Researcher: The target is a pyridoxamine 5'-phosphate oxidase family protein.

Its sequence: MTGYTHDGPQILDADASWDLVEGTHVARLAVSVRGEPDIYPVTVRAHQRTLAFRTVPGTKLATLATNERVALEWDHVDDDGAWSVVARGTAHRVRNEHEVDAVQDGADPLVPTVDVPTEEWVVVEARELTGRRFARSED

The starting minibinder: MSEIEKRARELVEAIRKIPPSEYNNEGLEKNRKRFKEMLKRFDRKERAEIFKLVVELGEDLPDEKILFFQVLLDLVGEN

Predicted structure:
Amino acid sequence: MTGYTHDGPQILDADASWDLVEGTHVARLAVSVRGEPDIYPVTVRAHQRTLAFRTVPGTKLATLATNERVALEWDHVDDDGAWSVVARGTAHRVRNEHEVDAVQDGADPLVPTVDVPTEEWVVVEARELTGRRFARSED
Amino acid sequence: MSEIEKRARELVEAIRKIPPSEYNNEGLEKNRKRFKEMLKRFDRKERAEIFKLVVELGEDLPDEKILFFQVLLDLVGEN
Repeated sequence: MTGYTHDGPQILDADASWDLVEGTHVARLAVSVRGEPDIYPVTVRAHQRTLAFRTVPGTKLATLATNERVALEWDHVDDDGAWSVVARGTAHRVRNEHEVDAVQDGADPLVPTVDVPTEEWVVVEARELTGRRFARSED
Repeated sequence: MSEIEKRARELVEAIRKIPPSEYNNEGLEKNRKRFKEMLKRFDRKERAEIFKLVVELGEDLPDEKILFFQVLLDLVGEN
């Protein structure tokens, strides 16, 4: 008996990859701020292949310029194995909650209903989304 | 110290103590429940004021803690 499963990671098709990230999940956001790379854990909402997250006033994340190239990474590890999904795209600020709702049409609104300062939503238009699954060795 | 400021300071200290092992979906849900309990006696305007203070008082927190500011911001918007 071999100590490893067959081959390296399995490449997931697009439907499977989007299914893994659908909903509200923690991701790692990779950005470049004034030429310096940074990585932040952020909550990202994914619905109907649209990705959005909130900036937070008074933090470095709030300084993200529009049209910046970004990446998002999700992963999960459990007893049966692991998976990861990477999205690469461009971040665009939206000005109001209706733009986010229109893009992420769903039962629950993504945008808060209170007058909290800075309702800055960022949509990531993914040019590429790649999912991989890693099986655990039985040994 | 006002009750608003007291709660904001308590939230900053709670966030400061969250270990990196909780920077995931499970930890997000655990801490969301904890923060919701800490905010339950405050109305929406008070929660917004608490949130503003948390961001100000938590300026020294590492950038990775932005995740939990996002959680608080969501809770401010709930009924």

Modeller: Every structure and effect here comes from computational prediction, not measurement.

Researcher: The first mutant carries Ile4Leu and Tyr23Phe. Binder Ile4 has no steady target contact, while Tyr23, in a loop, makes a backbone hydrogen bond to target Arg28. What happens?

Modeller: The pair is computed to be favorable, and this becomes the working design. Leu4 stays out of the interface, and Phe23 rests against target Pro41. A ring against that nonpolar proline may help, though neither swap is tested alone.

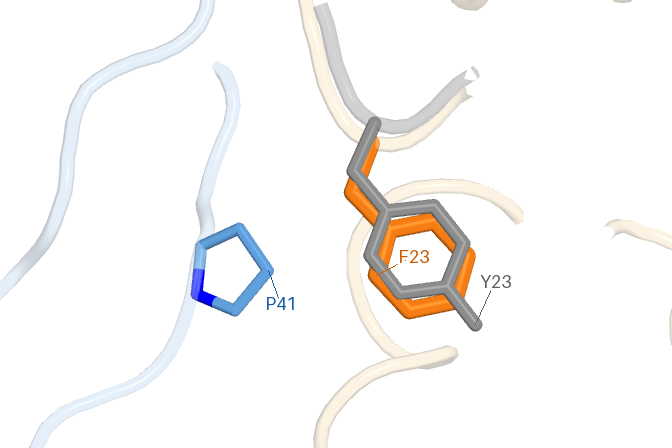
Tyr23Phe beside target Pro41, with the old side chain gray, the new one orange and the target blue. The close-ups each come from a single predicted structure, whose polar contacts are dashed; only those that persist from model to model count as bonds in the text.

Researcher: What about Asn25Lys with Ala48His? In helix 2, Asn25 touches target His25 and hydrogen-bonds to the Val26 backbone. In helix 3, Ala48 touches target Val116.

Modeller: That mutant is computed to be strongly unfavorable. It has no reliable placement on the target, so contacts cannot explain the result. Possibly the larger side chains don't fit.

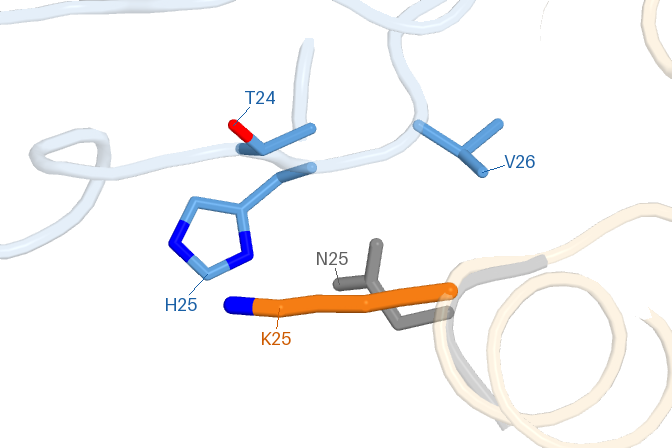
Asn25Lys, overlaid on the earlier pose, near target Thr24, His25 and Val26.

Researcher: Leu67Thr and Asp74Ser are both in helix 4. Leu67 sits against target Val26, Pro41, Val42 and Thr43, and binder Asp74 forms a salt bridge with target Arg54. How do they fare?

Modeller: They are computed to be very unfavorable. Thr67 touches target Val42 and hydrogen-bonds to Thr43 but loses Val26 and Pro41, while Ser74 hardly reaches the arginine. Lost nonpolar coverage and lost charge pairing could both contribute.

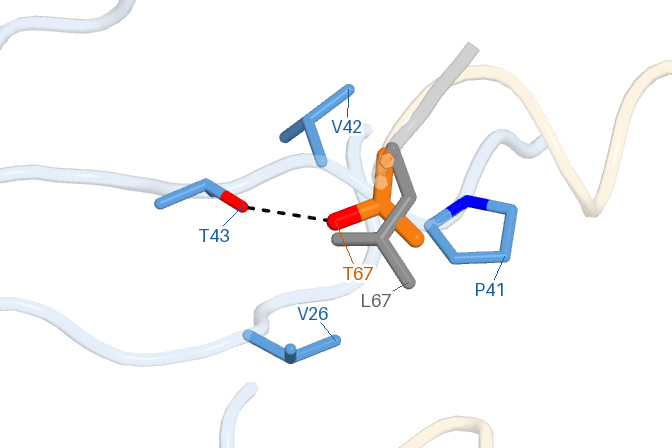
Leu67Thr among target Val26, Pro41, Val42 and Thr43.

Researcher: And Asn24Met with Gln70Val? Loop residue Asn24 grazes target Val26. Gln70, in helix 4, lies against target Val42 and Thr43, hydrogen-bonding to the Thr43 side chain and the backbones of Thr43 and Arg54.

Modeller: The effect is computed to be about neutral, so the working design stays. The pose shifts: Val70 only brushes target Arg54 and Val56, while Met24 spreads over target Val26, Ala27, Arg28 and Pro41. That added packing may offset the glutamine's lost hydrogen bonds.

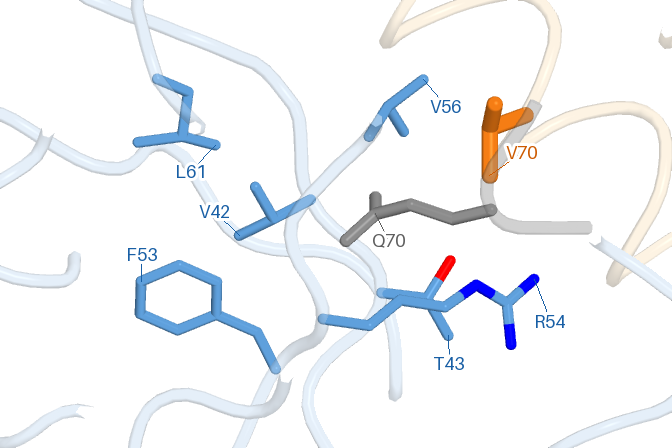
Gln70Val with target Val42, Thr43, Arg54 and Val56.

Researcher: Next come Leu28Ile and Phe69Gln. Leu28, in helix 2, contacts target Val26 and Thr43, and Phe69, in helix 4, covers target Val56 and Thr59.

Modeller: These swaps are computed to be unfavorable. Of those target contacts, Ile28 keeps only Val26 and Gln69 only Val56. Binder Gln70 also stops packing against target Thr43. The likely cost is looser packing at both sites.

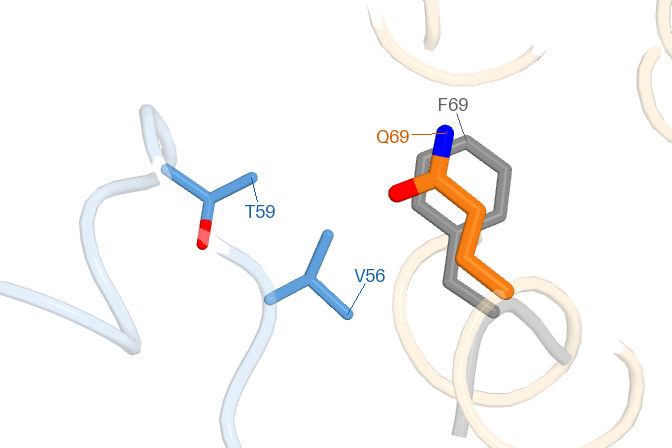
Phe69Gln beside target Val56 and Thr59.

Researcher: What do Glu64Gln and Gln70Leu do? Glu64, in helix 4, leans on target Pro41, and Gln70 has its hydrogen bonds to target Thr43 and Arg54.

Modeller: Together they are computed to be highly unfavorable. The binder takes a different pose, with Gln64 touching target Tyr40 and bonding to the Ile39 backbone, and Leu70 against target Arg54. A leucine side chain cannot hydrogen-bond, and here the new contacts apparently don't compensate.

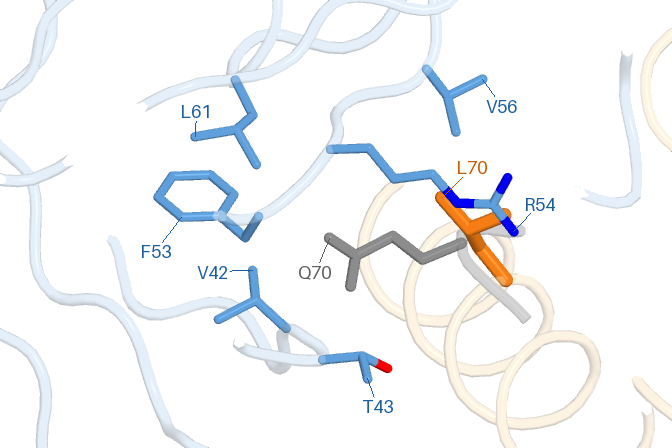
Gln70Leu with target Val42, Thr43, Phe53 and Arg54.

Researcher: Suppose those positions take Glu64Lys and Gln70Glu, along with Glu26Gln. Glu26, in helix 2, just brushes target His76.

Modeller: This combination is computed to be strongly unfavorable too. Gln26 has no steady contact, and Lys64 still meets target Pro41. Glu70 bonds to target Thr43 but not the Arg54 backbone, and binder Leu67 loses target Thr43. Glutamate lacks glutamine's hydrogen-bond donor, which may matter, although the charge reversal at binder position 64 could too.

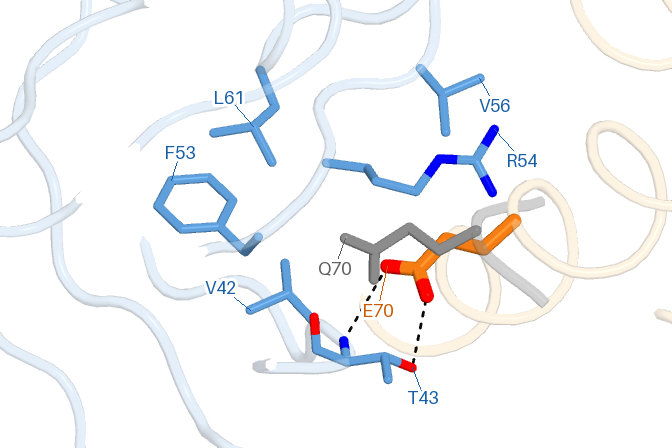
Gln70Glu near target Val42, Thr43 and Arg54.

Researcher: How about Glu26Arg, Leu73Phe and Asp74Ser? Glu26 skims target His76, while Leu73, in helix 4, lies along target Arg54, the salt-bridge partner of binder Asp74.

Modeller: The mutant is computed to be very unfavorable, and no dependable pose emerges. Removing an acid and adding bulk beside that arginine might disrupt the fit, but no contacts are available to confirm it.

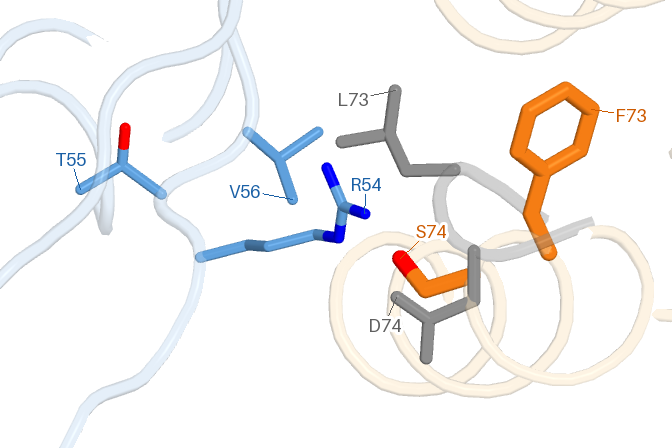
Leu73Phe and Asp74Ser, overlaid on the earlier pose, with target Arg54, Thr55 and Val56.

Researcher: And Asn24Ile with Glu26Ser? The old residues lightly touch target Val26 and His76, respectively.

Modeller: By a wide margin, that pair is computed to be unfavorable. Neither new residue holds a target contact, and the pose shifts. Binder Asn25 loses target His25 and Val26, while binder Phe51 and Asp63 gain contacts around target Val56, Thr59 and Lys60. The swapped residues flank Asn25, so they may help position it.

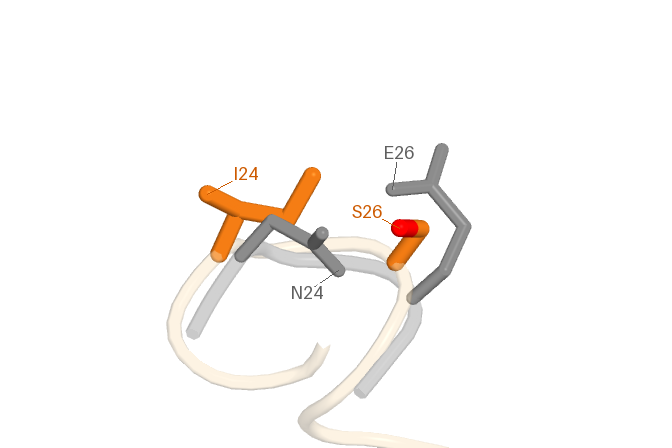
Asn24Ile and Glu26Ser, with the old binder overlaid on the new pose.

Researcher: Take Leu67Met with Gln70Glu. Leu67 spans target Val26, Pro41, Val42 and Thr43, and Gln70 bridges the target backbone at Thr43 and Arg54.

Modeller: The result is computed to be highly unfavorable. Met67 retains only target Val26 and Pro41. Glu70 still contacts target Thr43 and Arg54, but the bond to the Thr43 backbone is gone. Neither residue now packs against target Val42, which suggests a poorer fit along that strand.

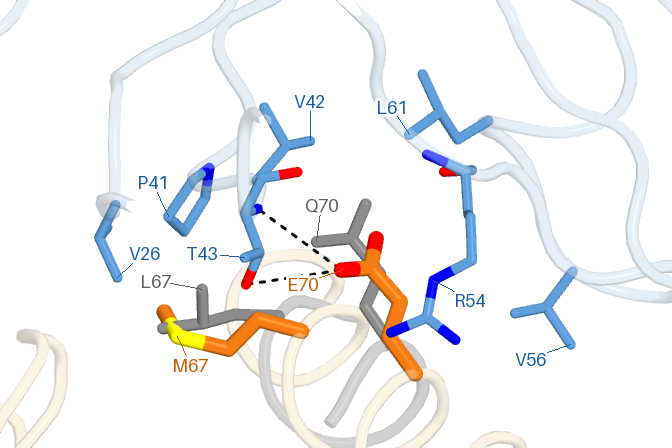
Gln70Glu and Leu67Met with target Val26, Pro41, Val42, Thr43 and Arg54.

Researcher: What of Asn25Asp and Phe69Tyr? Asn25 meets target His25 and the Val26 backbone, and Phe69 lies over target Val56 and Thr59.

Modeller: This mutant is computed to be favorable, and both swaps enter the working design. Asp25 nestles against target Thr24 and His25, hydrogen-bonding to the His25 side chain and the backbones of His25 and Val26. Tyr69 keeps a ring on target Val56. A carboxylate readily accepts bonds from backbone NH groups, a plausible source of the gain, though the tyrosine may share the credit.

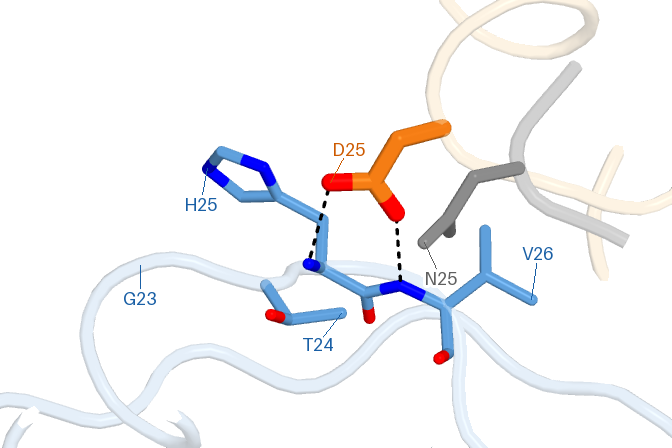
Asn25Asp beside target Gly23, Thr24, His25 and Val26.

Researcher: Now Asp25Ser, Lys52Trp and Gly77Met. Asp25 has the bonds just described, while Lys52 in helix 3 and Gly77 in helix 4 have no steady target partner.

Modeller: The set is computed to be strongly unfavorable, and the binder cannot be placed with confidence. Serine may be unable to replace the aspartate's bonds, but the two bulky additions leave the cause uncertain.

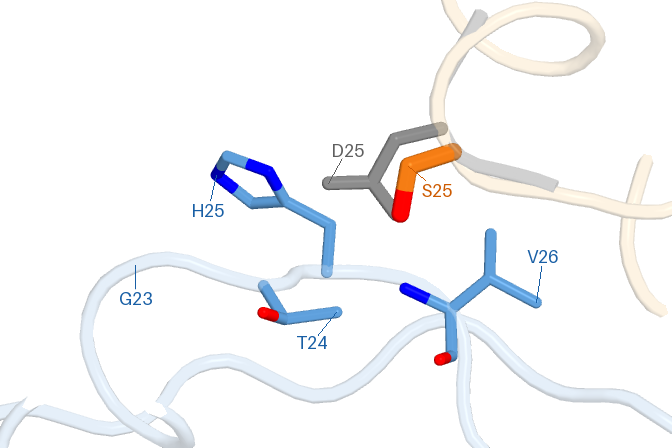
Asp25Ser, overlaid on the earlier pose, near target Thr24, His25 and Val26.

Researcher: What follows from Phe23Tyr, Phe51Leu and Gly77Asp? Phe23 touches target Pro41 and makes a backbone hydrogen bond to Arg28. Phe51, in helix 3, grazes target Val56, and binder Gly77 has no stable contact.

Modeller: These are computed to be favorable, and all three join the working design. Asp77 forms a salt bridge with target Arg54, despite lying near the like-charged Glu119. The restored Tyr23 only skims the target, and Leu51 holds no contact. The added charge pairing is the likeliest explanation, though it isn't isolated.

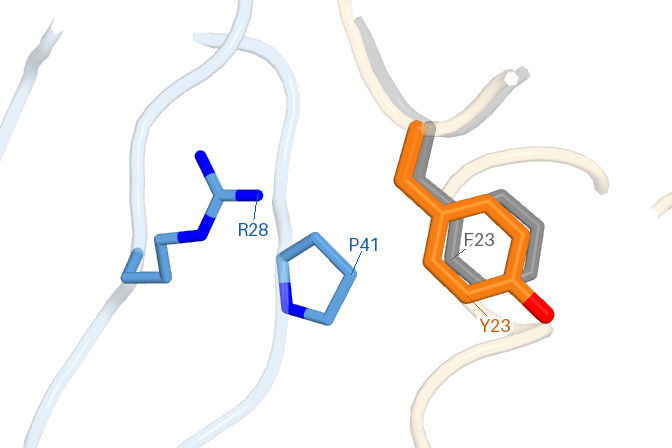
Phe23Tyr with target Arg28 and Pro41.

Researcher: And Tyr23Val with Asp25Ala? Tyr23 lightly touches target Val26, Arg28 and Pro41, while Asp25 bonds to target His25 and Val26.

Modeller: They are computed to be very unfavorable. Val23 scarcely reaches target Pro41, and Ala25 just grazes target Val26. Binder Leu28 and Leu67 lose contacts as well, so the aspartate's hydrogen bonds may help seat the nearby nonpolar residues.

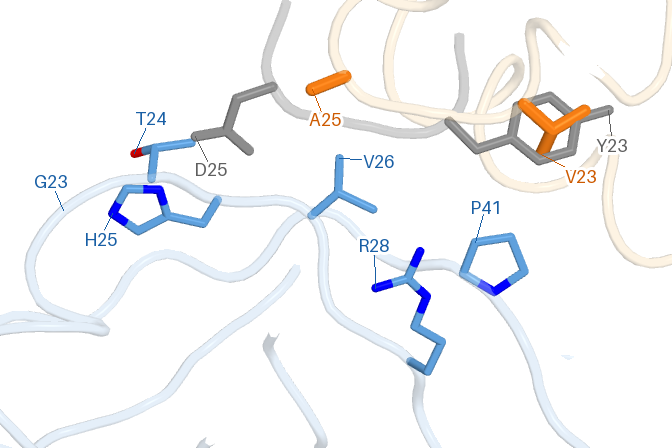
Asp25Ala and Tyr23Val near target His25, Val26, Arg28 and Pro41.

Researcher: How do Ile66Phe and Asp77Trp compare? Ile66, in helix 4, contacts target Tyr40, Thr59 and Leu61, and Asp77 pairs with target Arg54 near Glu119.

Modeller: The change is computed to be unfavorable. Phe66 trades target Tyr40 for Val42, Thr55 and Val56. Trp77 lies against target Val116, Pro117 and Glu119, hydrogen-bonding to that glutamate. The broader contact apparently doesn't repay losing the salt bridge, or the packing of binder Asp63 against target Lys60.

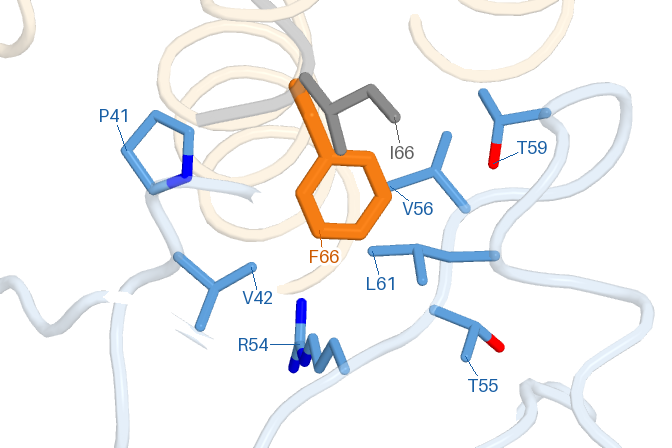
Ile66Phe among target Val42, Thr55, Val56, Thr59 and Leu61.

Researcher: Consider Val55Thr and Leu67Arg. Val55, in helix 3, rests on target Gly58 and Thr59, and Leu67 covers the target patch around Val26 and Pro41.

Modeller: That mutant is computed to be highly unfavorable, with no trustworthy pose to inspect. Putting a long, charged side chain on a largely nonpolar patch is a probable cause.

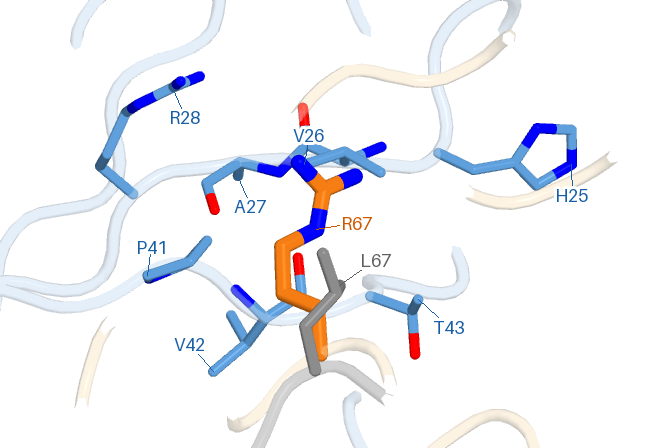
Leu67Arg, overlaid on the earlier pose, with target Val26, Pro41, Val42 and Thr43.

Researcher: What about Asp25Leu and Ile66His? Asp25 hydrogen-bonds to target His25 and Val26, and Ile66 sits among target Tyr40, Thr59 and Leu61.

Modeller: In combination they are computed to be strongly unfavorable. Leu25 touches target His25 and Val26 without hydrogen bonds, and His66 keeps only target Thr59. Binder Leu28 and Val55 also lose contacts. Each site seems to receive chemistry better suited to the other.

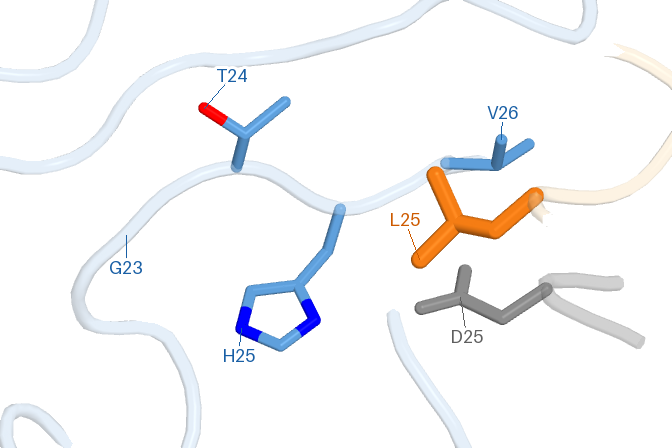
Asp25Leu beside target Thr24, His25 and Val26.

Researcher: And Asp25Thr, Leu28Tyr and Val55Met? Asp25 engages target Thr24 through Val26, Leu28 meets target Val26 and Thr43, and Val55 meets target Gly58 and Thr59.

Modeller: This mutant is computed to be unfavorable. Thr25 preserves the backbone bonds but loses target Thr24 and the bond to the His25 side chain. Tyr28 adds target His25, and Met55 moves to target Val56. Keeping the backbone bonds may explain why the loss is milder than with alanine or leucine, though the accompanying swaps differ.

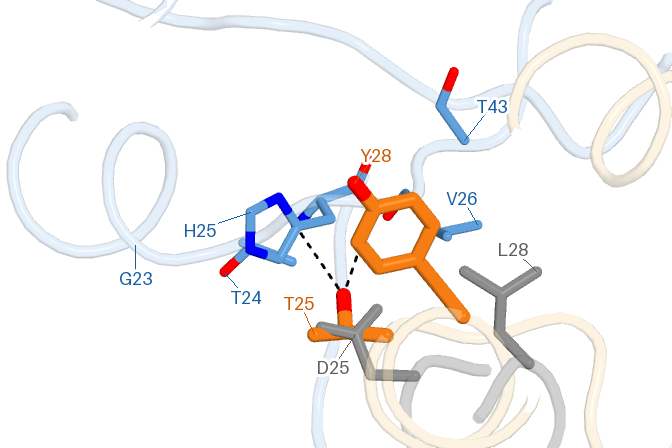
Asp25Thr and Leu28Tyr with target Thr24, His25, Val26 and Thr43.

Researcher: Which design comes out best overall?

Modeller: The working design with Ile4Leu, Asn25Asp, Phe51Leu, Phe69Tyr and Gly77Asp, and position 23 back to tyrosine. It is computed to be far more favorable than the start, with a confidently predicted interface.

Its sequence: MSELEKRARELVEAIRKIPPSEYNDEGLEKNRKRFKEMLKRFDRKERAEILKLVVELGEDLPDEKILFYQVLLDLVDEN

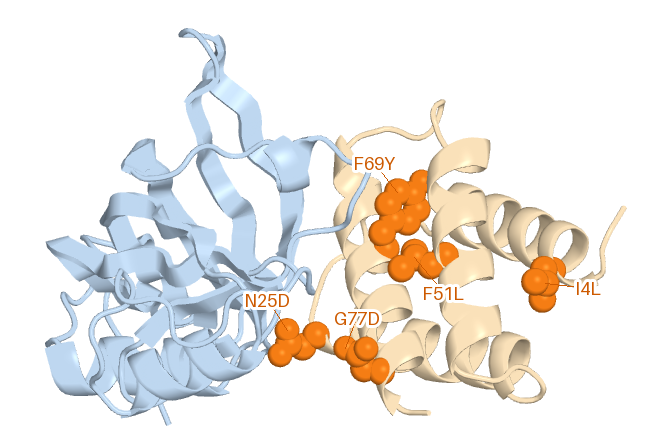
The whole final complex, with the target pale blue, the binder pale orange and side chains that differ from the start as orange spheres.

Researcher: So what does this target want from a binder?

Modeller: The swaps come in groups, so each preference is an inference. The predictions favor a short hydrogen-bond acceptor, best of all aspartate, at binder position 25, facing target His25 and Val26. They also favor glutamine at 70, bonding to the target backbone at Thr43 and Arg54. Valine there breaks even in a mutant that also has Met24 and a shifted pose.

For packing, they favor leucines at binder positions 28 and 67 over target Val26 and Thr43, isoleucine at 66 against target Tyr40 and Leu61, and valine at 55 and an aromatic ring at 69 along the target loop from Val56 to Thr59. Target Arg54 suits binder Leu73 with acids at 74 and 77, while binder Asp63, never varied, pairs with target Lys60.

The predictions argue against polar or charged residues at binder position 67, nonpolar ones or lysine at 25, glutamate or leucine at 70, and giving up a salt bridge for a bulkier side chain.